Substitutions in a minibinder against a bacterial DUF2703 domain-containing protein

The binder covers a surface of a bacterial DUF2703 domain-containing protein made of loops, short strands and part of a helix. It is a 76-residue minibinder that meets this surface with its first two strands, a loop and its first helix. All structures and changes in binding described here come from computation, not measurement.

Target sequence: MNVKILVLYNNSCPSFEEAMVRIKEVIQENNFSTELTTKLLTSDEEAEKWKFIGSPTILINDKDIDPVDSNVFRLDNCRVYIKEDGNISPIPSKAIIKNALLNN

Starting binder sequence: DDDGFEIVLDTTRADGSRNLSRIPAKFFSQQFLRSVLEYLERKYGKVVKISDSTFEFYNANGRLVATLIVRREPAQ

Predicted structure:
């Protein structure tokens, strides 16, 4: 079954390009069958509509790959991920991406 | 001359060990800094702004558990 991946992003957080490279690497390395799309958000209204908590937000079959209990839906916000070694990053680790794809 | 700021995060784990995380300048923006501060406040505790470049995080017991420093990335 094709897994839908949607990447929501903004223009103010500079991690989008590197995140896309990493997502594509995980797909290729594990032979996932996916439909990968992106959407640039341009307003706080869109951020509210999409429940966007920061760039990039990665949805796999409409579910966030790393859910966070946040109700702050603001366009001008960046995602923070924690890697397995405890370090923070604006880009999710390959393990986070792979596990989210495996659980769909 | 304001280009090239990195974020350095020094945390103390529950076992007393230290963790040093560095976020390179290519990811820096005021929006990213705000997002990191908000995240760390939820995770570690109350943020105290020491200066425009230094933030401390105190847990419920009043203990310093994380320090965030914004500094110029060295040119190389």

Each round compares one binder substitution with the parent sequence, meaning the best design up to that point.

1. With S21I, the binder likely ranks below the parent sequence. On the binder's second strand, S21 rests against target N87. Isoleucine also reaches target I88, but binder L9 and I23 lose I88, and binder N19 loses its hydrogen bond to N87. The branched side chain may displace its neighbours. Serine is retained.

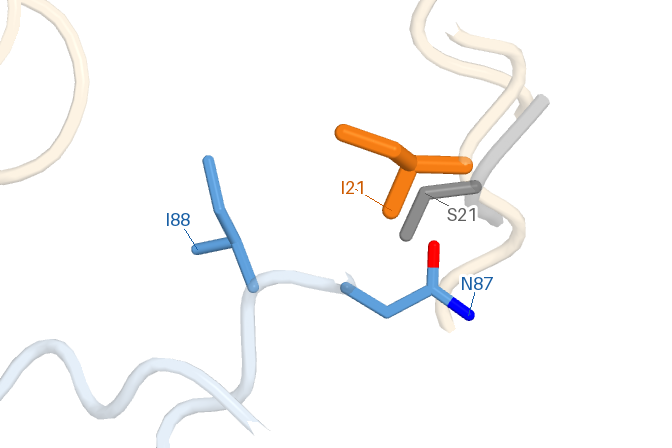
S21I beside target N87 and I88, with the old side chain gray, the new one orange and target residues blue. Throughout, dashed lines are the polar contacts of just the one model drawn; the discussion ignores those that don't recur across predictions.

2. If D2N is engineered into the binder, the target is predicted to find it a tighter partner. Neither residue at this loop position keeps any contact with the target. Elsewhere, binder L20 gains a backbone hydrogen bond to target N87, and binder S21 and R42 meet target I88 and S70, respectively. Binder L9 and I23 leave I88, and N19 loses its bond to N87. These mixed shifts do not clearly explain the gain. D2N is carried forward.

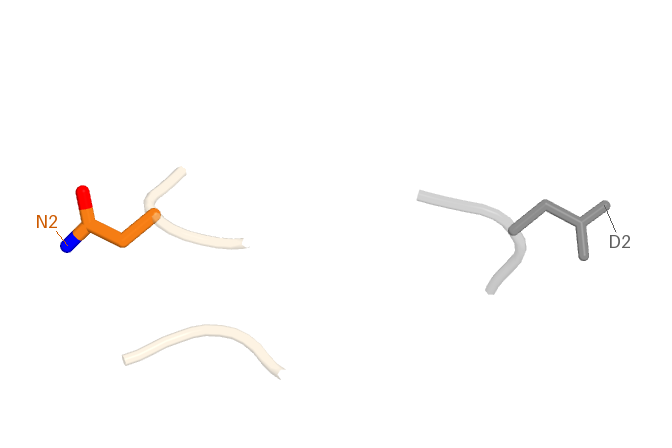
D2N, with the old binder overlaid on the new pose and no target residue near enough to draw.

3. With T11I, the computed affinity for the target rises sharply. T11, on the binder's first strand, has no lasting target contact, and isoleucine only grazes target I88. However, binder L9 returns to I88, binder N19 again bonds to target N87, and binder F32 reaches target V80. The more hydrophobic side chain may help organize the nonpolar cluster around I88. T11I joins D2N in the parent sequence.

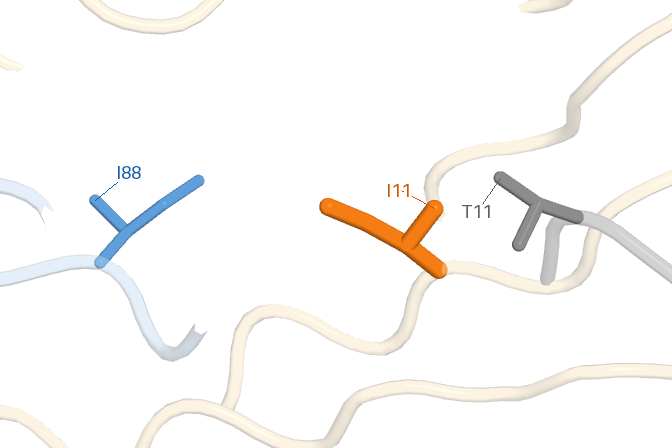
T11I near target I88, with the old binder overlaid on the new pose.

4. The substitution S29G is made, and the predicted outcome for binding is essentially no change. Glycine removes a marginal contact between the binder's loop and target C78, and binder Q31 loses its hydrogen bond to target D76. Neither interaction appears essential. The parent sequence stands.

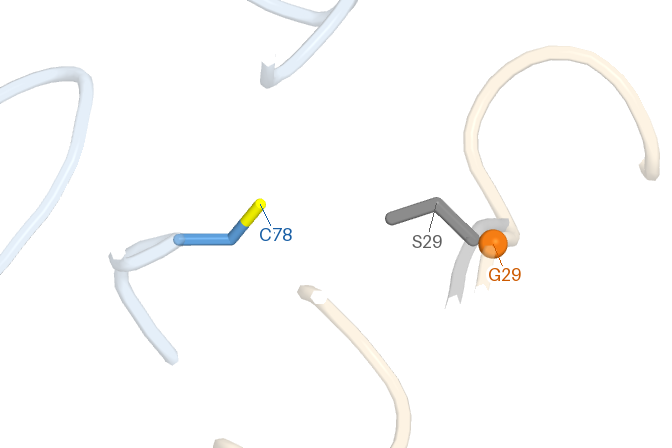
S29G near target C78.

5. The binder is altered by R42S, and its modelled grip stays about as it was. R42, in the first helix, only brushes target V68 and D69, while serine makes no persistent contact. This peripheral charge probably contributes little. The substitution is not adopted.

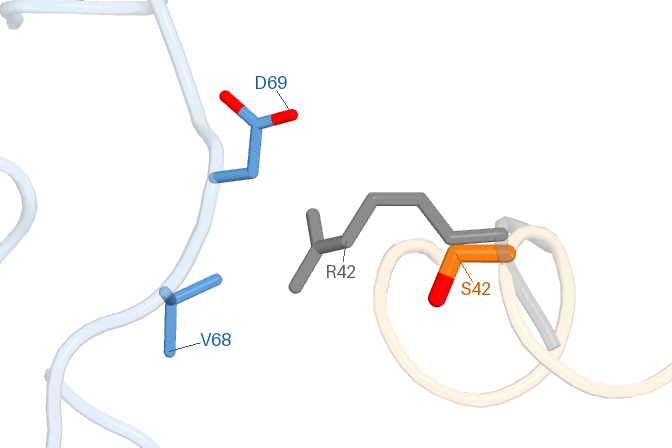
R42S with target V68 and D69.

6. With L20F, the binder likely ranks alongside the parent sequence. This second-strand residue hydrogen-bonds to target N87 through its own backbone, and phenylalanine does the same, which may explain the indifference to the larger side chain. Leucine stays.

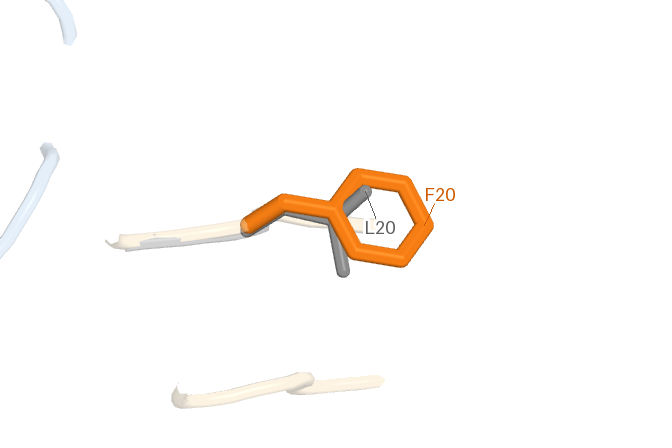
L20F, with no target residue near enough to draw.

7. If S21N is introduced, the target is expected to find the binder a looser partner. Like serine in the current parent sequence, asparagine lies against target N87 and I88 and bonds to the I88 backbone. The neighbouring backbone bond from binder L20 to N87 disappears, however, suggesting that the longer side chain disturbs the strand's fit. Serine is kept.

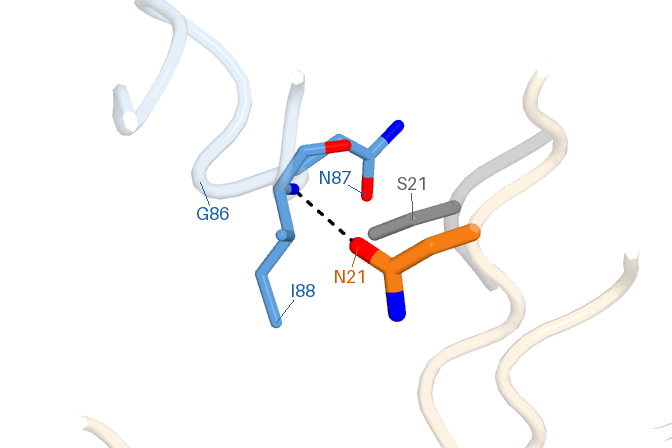
S21N beside target G86, N87 and I88.

8. With F27I, the predicted affinity stays roughly where it was. From the binder's loop, F27 covers target P14, S15, E18, P90 and I91. Isoleucine keeps S15, E18 and P90, while binder S29 takes up P14. Hydrogen bonds from binder Q31 to target D76 and binder R34 to target N77 are lost. A smaller hydrophobic residue seems adequate here, but the parent sequence is unchanged.

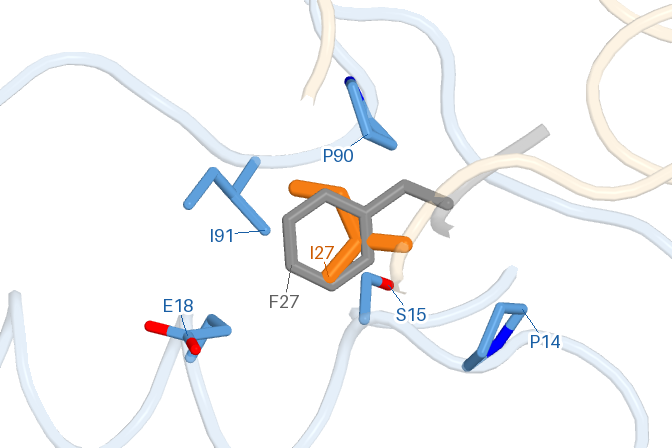
F27I among target P14, S15, E18, P90 and I91.

9. The substitution R34I is made, with no appreciable change in computed binding. In the binder's first helix, R34 hydrogen-bonds to target N77 and the D76 backbone, but sits near the like charge of target R74. Isoleucine lacks these bonds and only skims R74. Binder S35 settles against target C78, while binder F27 loses target S15 and Q31 its bond to D76. Relief of repulsion may offset the losses. Arginine remains.

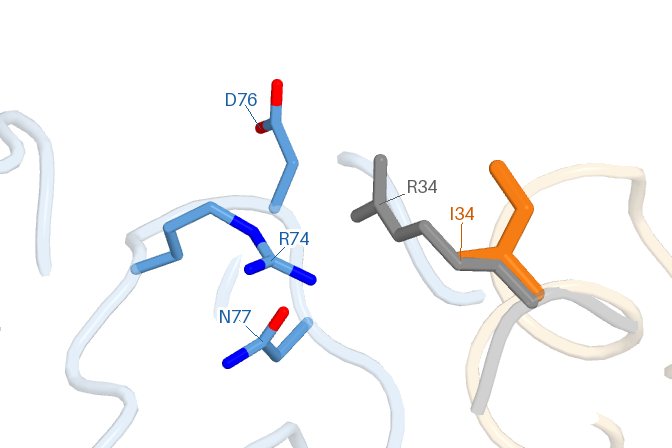
R34I with target R74, D76 and N77.

10. The binder is altered by N19H, leaving its predicted grip much the same. On the second strand, histidine preserves asparagine's hydrogen bond to target N87, leans on target G86 and bonds to the backbone of both. Binder L20 loses its backbone bond to N87, possibly cancelling the gains. N19 is retained.

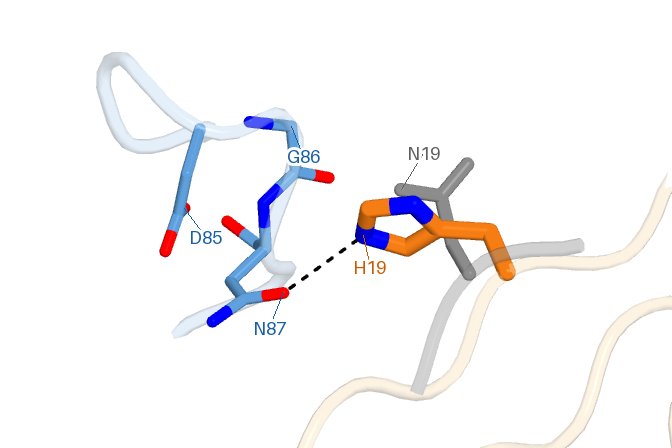
N19H beside target D85, G86 and N87.

11. With F32A, the binder likely ranks below the parent sequence. F32 projects from the first helix onto target C78, V80, I88, S89 and P90, whereas alanine scarcely reaches C78 and V80. Binder Q31 and S35 pick up C78 and V80, respectively, but binder Y39 loses V80 and F27 loses target S15. Removing the ring probably leaves this largely nonpolar patch underfilled. Phenylalanine stays.

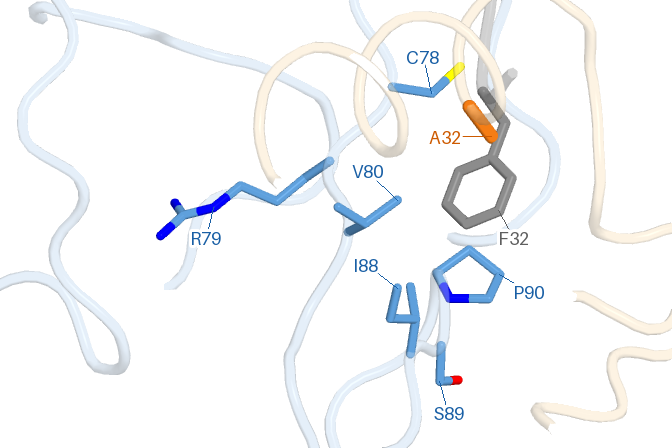
F32A facing target C78, R79, V80, I88, S89 and P90.

12. If I23K is built into the binder, the target is predicted to find it a much looser partner. Both residues contact target P90 from the second strand. With lysine, binder N19 and L20 lose their bonds to target N87 and binder F32 leaves target V80, although binder S35 gains contacts with target N77 and C78. A charge in these nonpolar surroundings may unseat the strand. Isoleucine is kept.

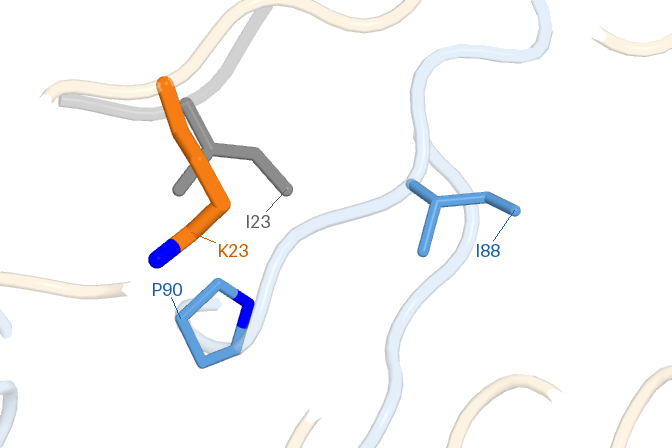
I23K near target I88 and P90.

13. With S35F, the modelled affinity falls steeply. S35, in the binder's first helix, hydrogen-bonds to the backbone of target C78. Phenylalanine lies against target N77 and C78 but cannot form that bond, and binder Q31 and R34 lose their bonds to the target's D76–N77 segment. The ring apparently disrupts a close polar fit and is not adopted.

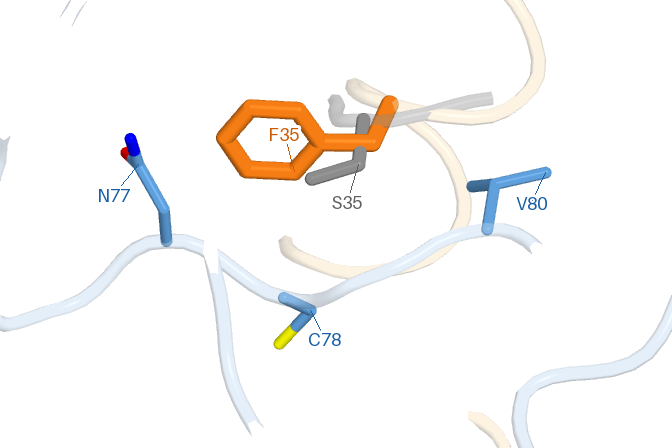
S35F with target N77, C78 and V80.

14. The substitution S21D is made, and the computed outcome for binding is a decline. Aspartate maintains serine's contacts with target N87 and I88, including the hydrogen bond, but binder L20 again loses its bond to N87. Since isoleucine and asparagine also fare worse, size is a likelier common cause than charge. S21 remains.

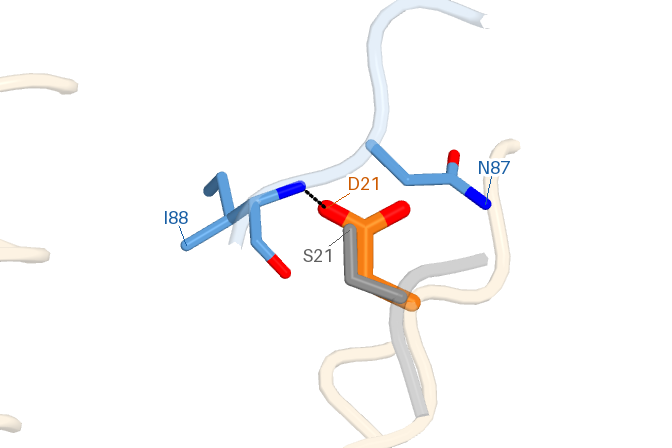
S21D beside target N87 and I88.

15. The binder is altered by S35R, and its predicted grip loosens. Arginine still bonds to the target C78 backbone, adds a bond to the target I53 backbone and touches target N77. Along the helix, however, binder Q31 and R34 lose their bonds to target D76, and binder E38 loses its salt bridge to target R74. Accommodating the long side chain seems to cost more than it returns. The parent sequence stands.

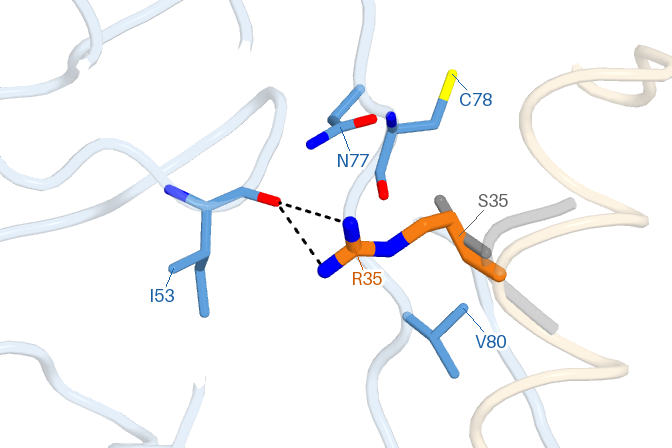
S35R with target I53, N77, C78 and V80.

16. With S35W, the binder likely ranks far below the parent sequence. Tryptophan spreads over target I53, N77, C78 and V80, and binder Q31 gains contact with C78. Serine's bond to the C78 backbone is lost, and binder Y39 parts from V80. As with phenylalanine and arginine, excess bulk may keep the helix from seating well. Serine is retained.

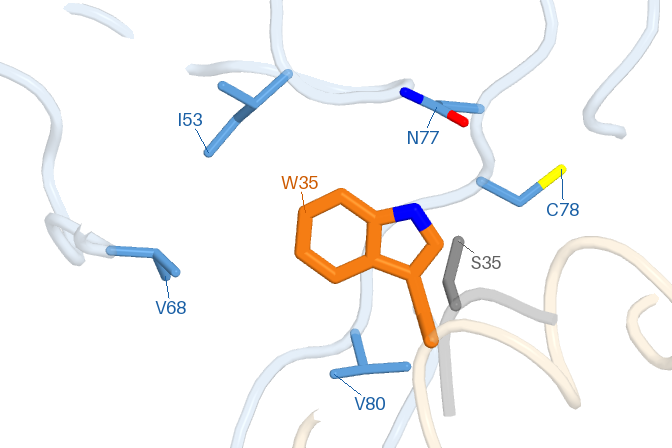
S35W among target I53, V68, N77, C78 and V80.

The best design overall is D2N+T11I, which is predicted to bind far better than the starting binder and has a confidently modelled interface.

Final binder sequence: DNDGFEIVLDITRADGSRNLSRIPAKFFSQQFLRSVLEYLERKYGKVVKISDSTFEFYNANGRLVATLIVRREPAQ

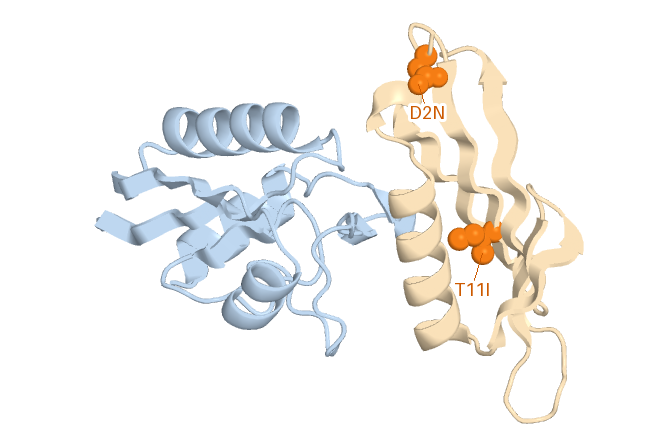
The final complex, with the target pale blue, the binder pale orange and the D2N+T11I side chains as orange spheres.

Against this target, the predictions favor hydrophobic cover over target C78, V80, I88 and P90. Binder position 32 calls for a large nonpolar side chain such as phenylalanine, and isoleucine is strongly preferred to lysine at 23 and to threonine at 11. Binder L9, V36 and Y39 complete the cover, although they are not varied here. Position 27 accepts phenylalanine or isoleucine.

Around this core, the predictions favor serine at binder positions 21 and 35, where a small residue can approach and hydrogen-bond to the target backbone at I88 and C78. Asparagine is favored over aspartate at position 2, for no evident structural reason, while positions 19, 20, 29, 34 and 42 each tolerate the substitution tried. The changes to avoid are added bulk at 21 or 35, even when it creates new contacts, a positive charge at 23, and truncation of the side chain at 32.